# Fitting a minibinder to Pontibacter RNA 2',3'-cyclic phosphodiesterase

The binder covers a surface of strands and loops on RNA 2',3'-cyclic phosphodiesterase from Pontibacter, where arginines and lysines lie among aromatic and other nonpolar side chains. It is a 66-residue minibinder that meets this surface mainly through its second helix. All complexes here are computed models, and all binding outcomes are predictions drawn from them, not measurements.

Target sequence: MSQTTRLFIAAPLPEELKKYFSEQAGRYKHEAIRQVPIDNLHLTLYFIGNVPASQLDTIQDVTAHMAQQFAPFTLQLEAIEPGPKPRSPRLIWARFKSHDVFAQLSRSLTQALSAEPPLSREPKPHVTLARFRKDRPVPHNLEPFHPHYPVTLEVNEIAVWHSELGSPHPRYSILQRYPLTGNPAEDKTV

Starting binder: NIEPPLPDVRKYLREELEKKGDLSPAEVEKVLAEQMENVRDQYEDMAIFLYQNGLITDDSPEWYIQ

This is the structural model for those sequences.
Amino acid sequence: MSQTTRLFIAAPLPEELKKYFSEQAGRYKHEAIRQVPIDNLHLTLYFIGNVPASQLDTIQDVTAHMAQQFAPFTLQLEAIEPGPKPRSPRLIWARFKSHDVFAQLSRSLTQALSAEPPLSREPKPHVTLARFRKDRPVPHNLEPFHPHYPVTLEVNEIAVWHSELGSPHPRYSILQRYPLTGNPAEDKTV
Amino acid sequence: NIEPPLPDVRKYLREELEKKGDLSPAEVEKVLAEQMENVRDQYEDMAIFLYQNGLITDDSPEWYIQ
Repeated sequence: MSQTTRLFIAAPLPEELKKYFSEQAGRYKHEAIRQVPIDNLHLTLYFIGNVPASQLDTIQDVTAHMAQQFAPFTLQLEAIEPGPKPRSPRLIWARFKSHDVFAQLSRSLTQALSAEPPLSREPKPHVTLARFRKDRPVPHNLEPFHPHYPVTLEVNEIAVWHSELGSPHPRYSILQRYPLTGNPAEDKTV
Repeated sequence: NIEPPLPDVRKYLREELEKKGDLSPAEVEKVLAEQMENVRDQYEDMAIFLYQNGLITDDSPEWYIQ
């Protein structure tokens, strides 16, 4: 009988950035808002979901190969805000400015691991900081926060993460880290 | 890989908690409610990922788990 495992591909965050995000999430403290535990903060590149455990080796091989094709890059924080849609938010996120290397890496992982080609929508890099409780109305008047000084995330590696159900929060753990070792001038198409 | 419907996940998780545990029925329902909240969050994360990458046109989890 096959077992399943719940996986995603994401960049881990530096400790100082996790502390900053946890502190800024305090701007949204409210009875209807659940803060994401600091150890669960991450930058998602590709969301896998539940898969047979037998697929893990292939997922790791694809991820390792992709890490060798992309150079490290830096994301700039744009806002901490309700998202993904301001009129119908589902969570509070730290949203970074769009970045071509992020989009190409996420798209390449999607093409390698999914039967569906990605559409041309440019993904917004983000870190989920808090979620709305399902048993409460969504709060009104949640204001975006725009940092007064540059806040950046250097993405030097990606990882395969495992999600284990827990109470009250899931436990996320990194199964394997993969440094980005590609050359900046590399052809990232085809 | 398609995520299962939430009622199926709830049934499976309840059975696992009852089989494994020394939890009272009330404790099972409390842990189950917390685990189901986590599953709903994970489904929303998937839907938002798919929406952000243009693979679906709405960020609703129901579009993902059809």

Each variant is made from, and compared with, the baseline: the best design so far.

## E34D

Binder Glu34, in helix 2, hydrogen-bonds to target Ser167 and touches Pro168. What happens when it is shortened?

Prediction: Affinity is expected to rise, and E34D enters the baseline. Asp34 keeps both partners, perhaps holding this target loop with less flexibility to give up.

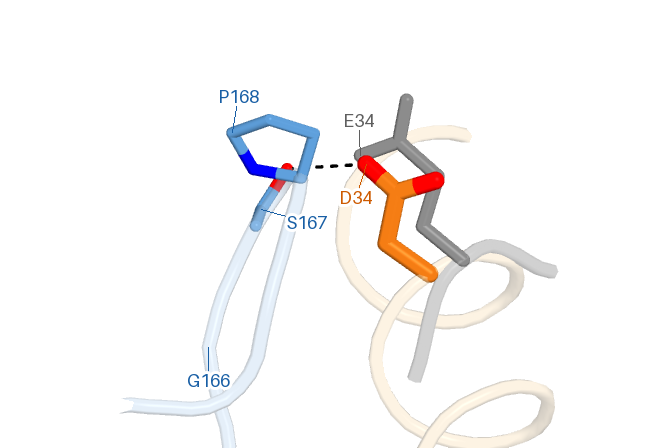
E34D beside target Ser167 and Pro168, with the old side chain gray, the new one orange and target residues blue. The close-ups each come from a single predicted structure, whose polar contacts are dashed; the discussion ignores those that don't recur across predictions.

## Y43R/M46N

In helix 2, Tyr43 has no lasting partner, while Met46 rests on target Phe47. How do arginine and asparagine compare?

Prediction: The ranking holds steady, and the baseline stays. Arg43 finds no partner and Asn46 still meets Phe47, suggesting that this contact does not need methionine.

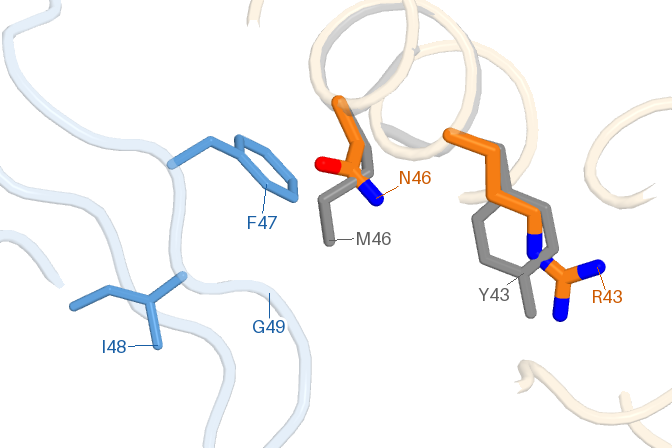
Y43R/M46N with target Phe47, Ile48 and Gly49.

## I2S/P4M/Q52W

Near the binder's N-terminus, Ile2 touches target Pro52 and Pro4 is free. In helix 2, Gln52 meets target Trp93 and hydrogen-bonds to His126 and the Lys124 backbone. What does replacing all three do?

Prediction: The variant ranks worse. Ser2 bonds to the backbone of target Asn50. Trp52 adds target Arg95 but loses glutamine's hydrogen bonds, a possible cause.

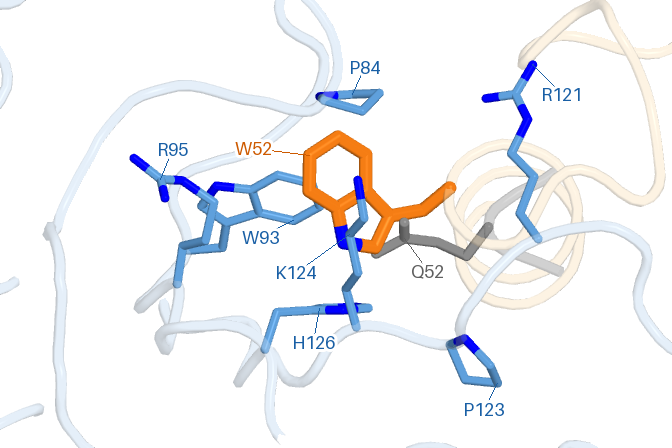
Q52W among target Trp93, Arg95, Lys124 and His126.

## N53D/D59W

Binder Asn53 grazes the target from the end of helix 2, and loop residue Asp59 lies against target Pro84, Lys85 and Arg90. How do aspartate and tryptophan fare?

Prediction: Modelled affinity falls. Asp53 touches target Pro118, and Trp59 keeps the old neighbours. Removing an acid beside two basic residues may contribute.

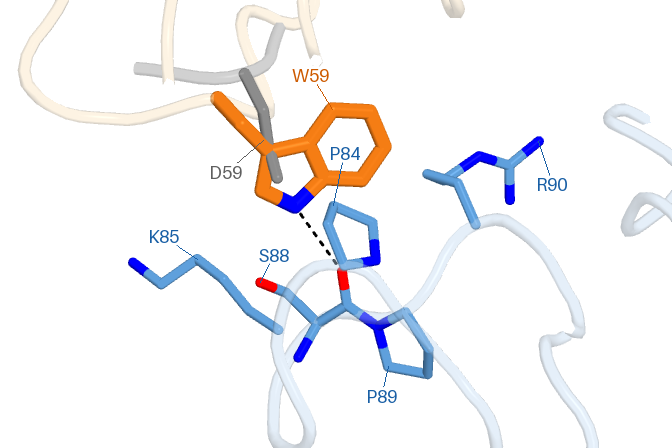
D59W beside target Pro84, Lys85 and Arg90.

## M46N/L55M/Y64D

Binder Met46 touches target Phe47. In the binder's tail, Leu55 meets target Pro118, and Tyr64 has no regular contact. What comes of changing them together?

Prediction: This ranks better, and all three changes carry forward. Asn46 retains Phe47, Met55 reaches target Thr110 and Glu116, and binder Trp63 gains target Arg90. Methionine's reach or the added negative charge could help, but neither is isolated.

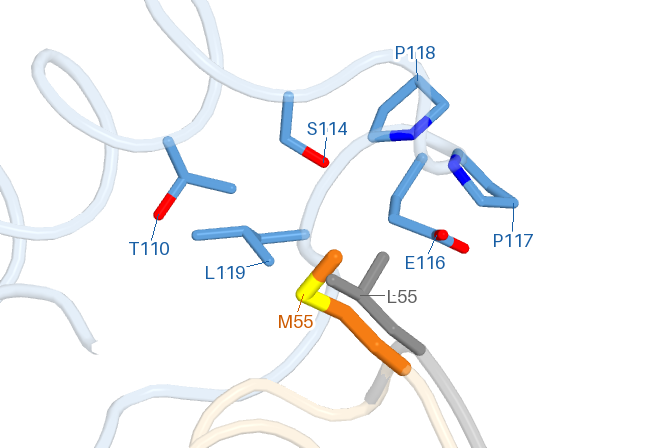
L55M with target Thr110, Glu116 and Pro118.

## E37D/N38M/Q52F

Along helix 2, Glu37 forms a salt bridge with target Arg34, while Asn38 and Gln52 hydrogen-bond to the target backbone at Gly166 and Lys124. What follows from a shorter acid and two nonpolar side chains?

Prediction: Computed affinity falls sharply. Asp37 keeps its bridge but approaches the like-charged target Asp135. Met38 and Phe52 remain in contact, yet their side chains cannot replace the amides' hydrogen bonds, and binder Asp34 loses target Ser167. These costs probably add up.

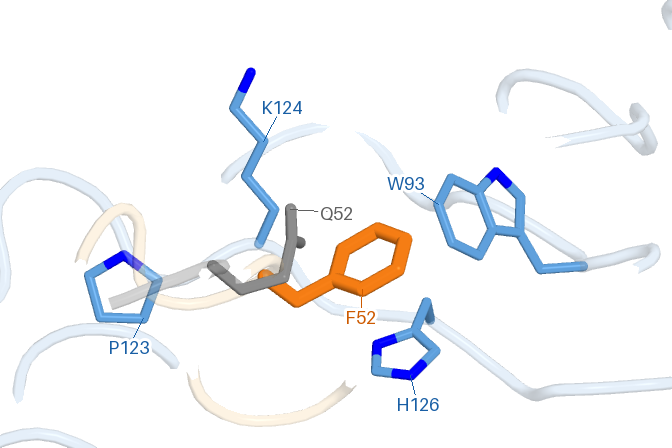
Q52F beside target Trp93, Lys124 and His126.

## D34I/Q42D/G54D

Binder Asp34 hydrogen-bonds to target Ser167, and mid-helix Gln42 to target Arg6 and Ser163. Gly54, just past the helix, skims target Arg121. What do an isoleucine and two aspartates bring?

Prediction: The design ranks worse, although Asp42 and Asp54 form salt bridges with Arg6 and Arg121. Ile34's missing hydrogen bond, or the loss of glycine's flexibility, may outweigh them.

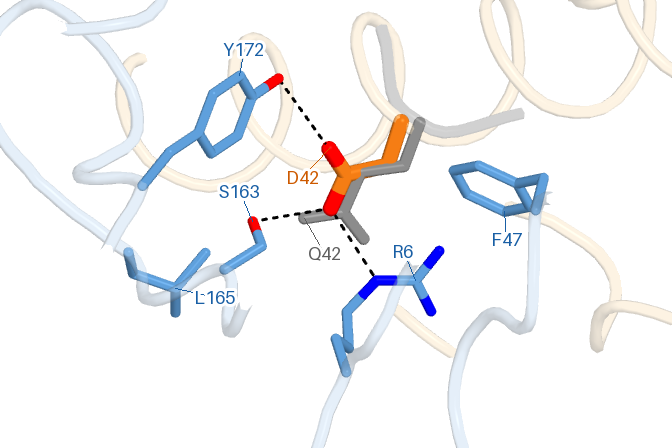
Q42D with target Arg6, Ser163 and Tyr172.

## D45W/Q66R

In helix 2, Asp45 touches target Phe47 and pairs with Arg131. The binder's terminal Gln66 is unengaged. How does the target receive tryptophan and arginine?

Prediction: Expected affinity falls. Trp45 spreads across target Phe8, His42, Thr44 and Phe47, but both position 45 and binder Asp41 lose their bridges to Arg131. The extra packing apparently does not compensate.

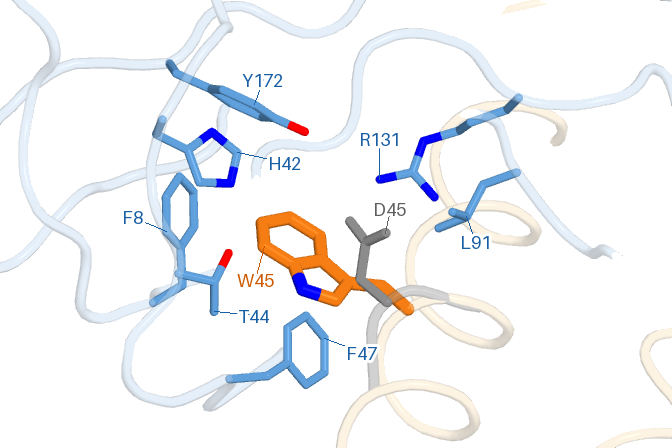
D45W among target Phe8, His42, Phe47 and Arg131.

## N38L/I48W/Y51D

In helix 2, Asn38 bonds to target Gly166, Ile48 nestles against target Pro84 and Leu91, and Tyr51 lies along target Pro84 and Lys85. What if all three change?

Prediction: The variant ranks far worse, and the binder adopts a different pose. Leu38 hardly reaches the target, Trp48 meets target Phe47, and Asp51 has no stable partner. Tryptophan may be too bulky for isoleucine's site, though any of the changes could contribute.

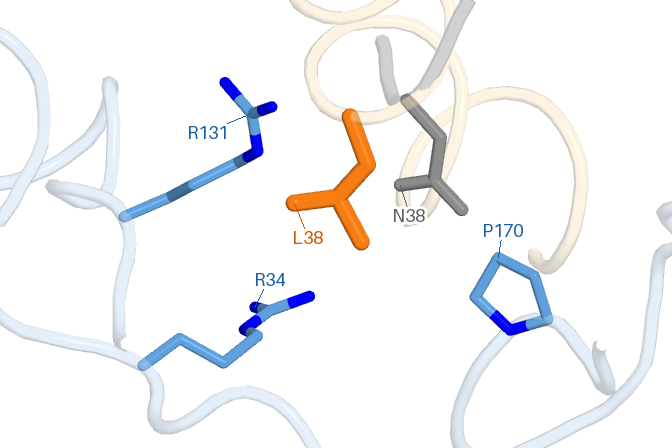
N38L near target Arg34 and Pro170, with the old binder laid onto the new pose.

## V39L/Q42R

Binder Val39, in helix 2, touches target Leu165, and binder Gln42 bonds to target Arg6 and Ser163. What do larger side chains do here?

Prediction: Little changes, and the baseline stands. Leu39 adds contact with Arg6, while Arg42 keeps the Ser163 bond and touches target Phe47. Added packing may offset its repulsion from Arg6.

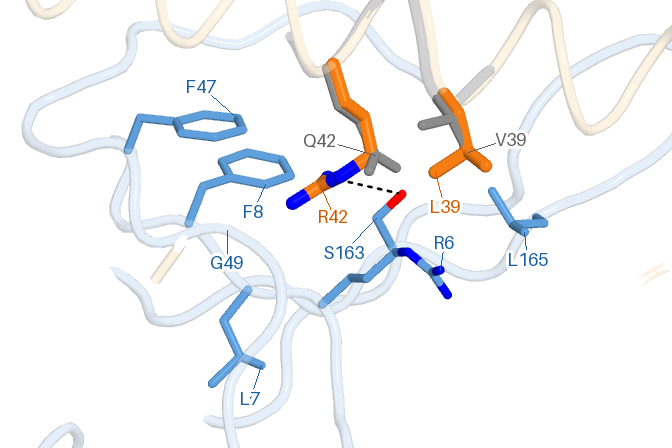
V39L/Q42R with target Arg6, Phe47, Ser163 and Leu165.

## N53V

Binder Asn53 only brushes target Ser106 and the loop around Leu119. Does valine make a difference?

Prediction: The rank is about the same, so asparagine stays. Val53 is similarly peripheral, which probably explains the indifference.

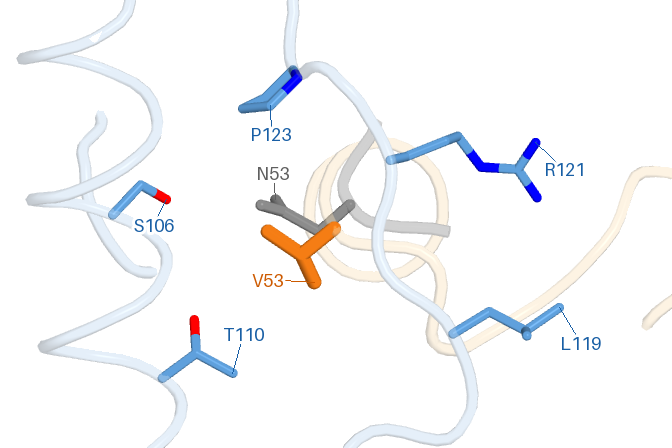
N53V near target Ser106, Leu119 and Arg121.

## E44Q/D45N

Glu44 and Asp45 of helix 2 form salt bridges with target Arg90 and Arg131, respectively. What happens when both become amides?

Prediction: Modelled affinity stays roughly level, and the acids remain. Both amides hydrogen-bond to Arg131, and Gln44 also to the Arg90 backbone, plausibly standing in for the bridges.

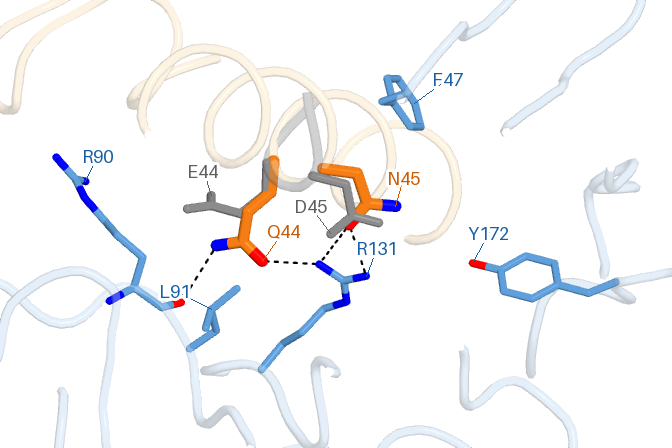
E44Q/D45N with target Phe47, Arg90 and Arg131.

## D34E

Binder Asp34 bonds to target Ser167 and touches Pro168. How does a return to glutamate compare?

Prediction: It ranks worse, in agreement with the earlier comparison. Glu34 has the same partners, so contacts alone do not explain the preference.

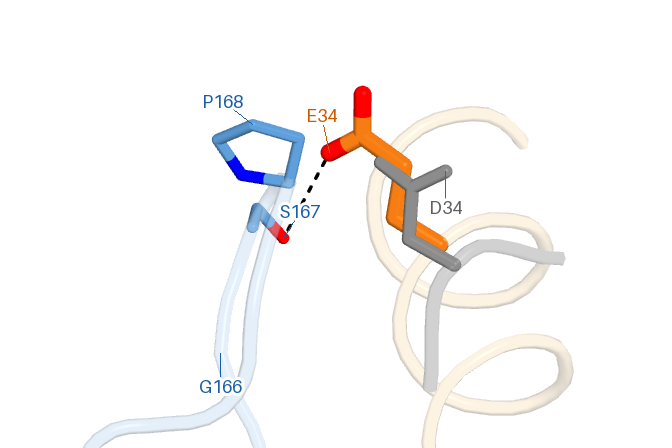
D34E beside target Ser167 and Pro168.

## Q42D/Q52Y

Binder Gln42 bonds to target Arg6 and Ser163, and binder Gln52 to the backbone of target Lys124. What results from an acid and an aromatic ring?

Prediction: Computed affinity falls. Asp42 pairs with Arg6 but loses Ser163, while Tyr52 bonds to the backbone of target Pro84 instead of Lys124. Either exchange could be responsible.

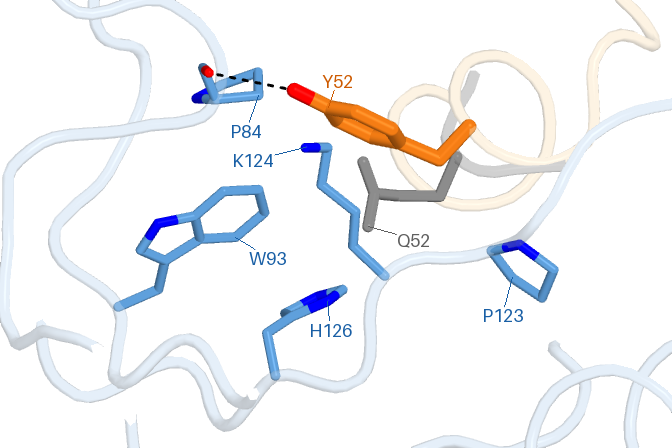
Q52Y among target Pro84, Trp93 and Lys124.

## D45P/Q66T

Binder Asp45 engages target Phe47 and Arg131, whereas Gln66 ends the binder without a partner. What is the effect of proline and threonine?

Prediction: The design ranks far worse and cannot be placed reliably on the target. Proline lacks a backbone amide hydrogen and likely disrupts helix 2, besides removing the charge.

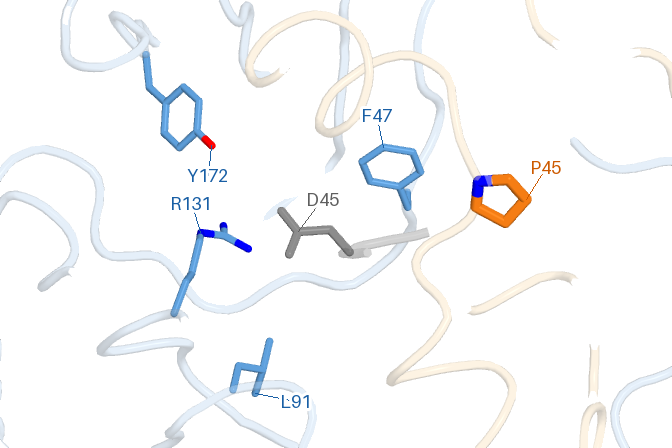
D45P near target Phe47 and Arg131, with the variant laid onto the earlier pose.

## Y12S/Y51I/D58S

Tyr12 in helix 1 makes no sustained target contact. Binder Tyr51 touches target Pro84 and Lys85, and the tail's Asp58 pairs with that lysine. How do smaller residues fare?

Prediction: The ranking scarcely moves, and the baseline is kept. Those side-chain contacts vanish, suggesting they are dispensable, while Ile51 preserves a hydrogen bond from its backbone to target Arg121.

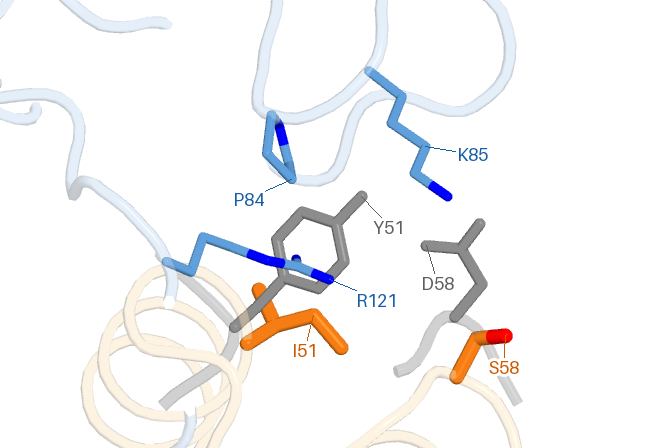
Y51I/D58S with target Pro84, Lys85 and Arg121.

## E37D/Q42E

Binder Glu37 pairs with target Arg34, and binder Gln42 bonds to target Arg6 and Ser163. What if the first is shortened and the second charged?

Prediction: Expected affinity rises, and both changes join the baseline. Asp37 loses regular contact, but Glu42 forms a salt bridge with Arg6 while keeping Ser163. Adding charge at glutamine's length is the likelier benefit, though it is not tested alone.

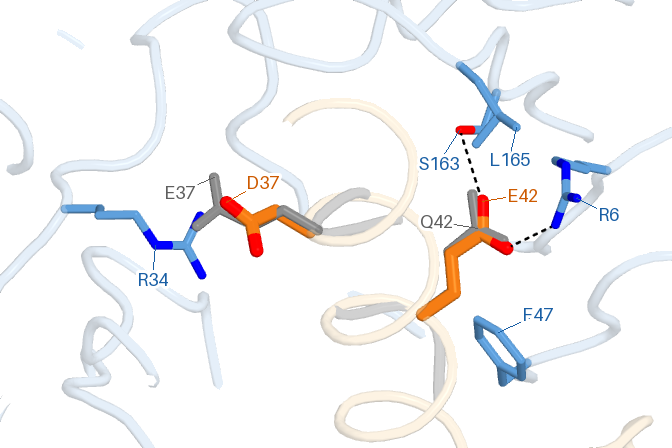
E37D/Q42E with target Arg6, Arg34 and Ser163.

## N1Q/N53Q

Binder Asn1 bonds to the backbone of target Ile48, and binder Asn53 sits at the interface's fringe. What does lengthening both do?

Prediction: The variant ranks about level and is not kept. Gln1 loses its bond, while Gln53 bonds to target Ser106 and, backbone to backbone, Leu119. These effects may cancel or simply be small.

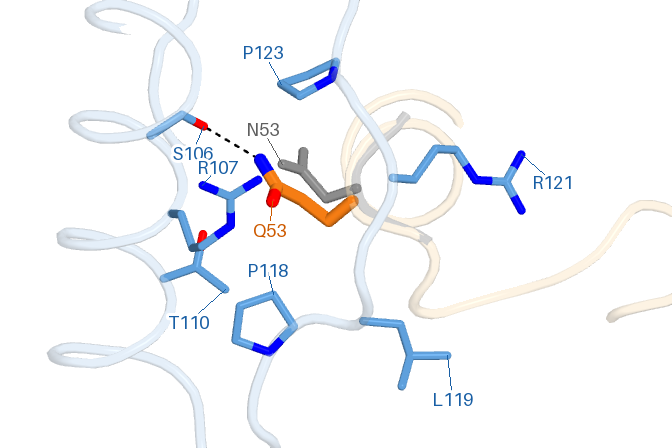
N53Q near target Ser106 and Leu119.

## The resulting design

The best design carries E34D/E37D/Q42E/M46N/L55M/Y64D. It ranks far better than the start, with a confidently modelled interface.

Final binder: NIEPPLPDVRKYLREELEKKGDLSPAEVEKVLADQMDNVRDEYEDNAIFLYQNGMITDDSPEWDIQ

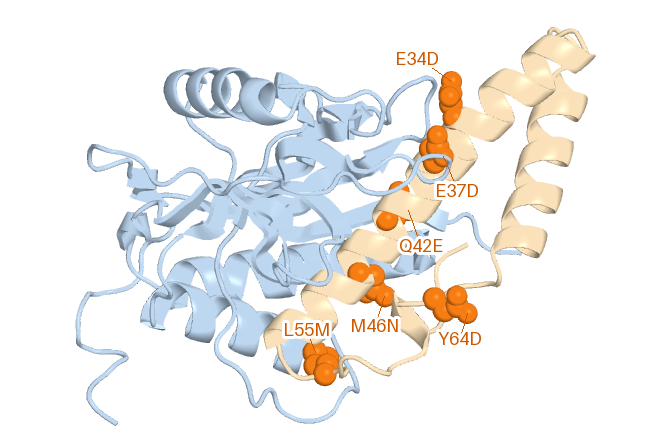
The final complex, with the target pale blue, the binder pale orange and side chains that differ from the start as orange spheres.

## What does this target want from a binder?

The predictions favor an intact helix 2 presenting acids to the target's basic residues: Asp41 to Arg34 and Arg131, Glu42 to Arg6, Glu44 to Arg90, and Asp45 to Arg131. Amides are tolerated together at 44 and 45. Length matters too: aspartate outranks glutamate at 34, the only gain traced to a single change, whereas both variants with Asp42 rank worse.

The favored binder keeps Asn38 and Gln52 for hydrogen bonds to the target backbone. Its nonpolar contacts include Val39 on target Leu165, Ile48 on target Pro84 and Leu91, Phe49 on target Tyr46 and Phe47, and Met55 on target Thr110. Binder position 53 accepts valine or glutamine.

The predictions argue against proline or tryptophan at 45, aromatic rings at 52, nonpolar residues at 34 or 38, and tryptophan at 48 or 59, although each warning comes from combined changes. On this surface, extra bulk seems a poor trade for well-placed polar bonds.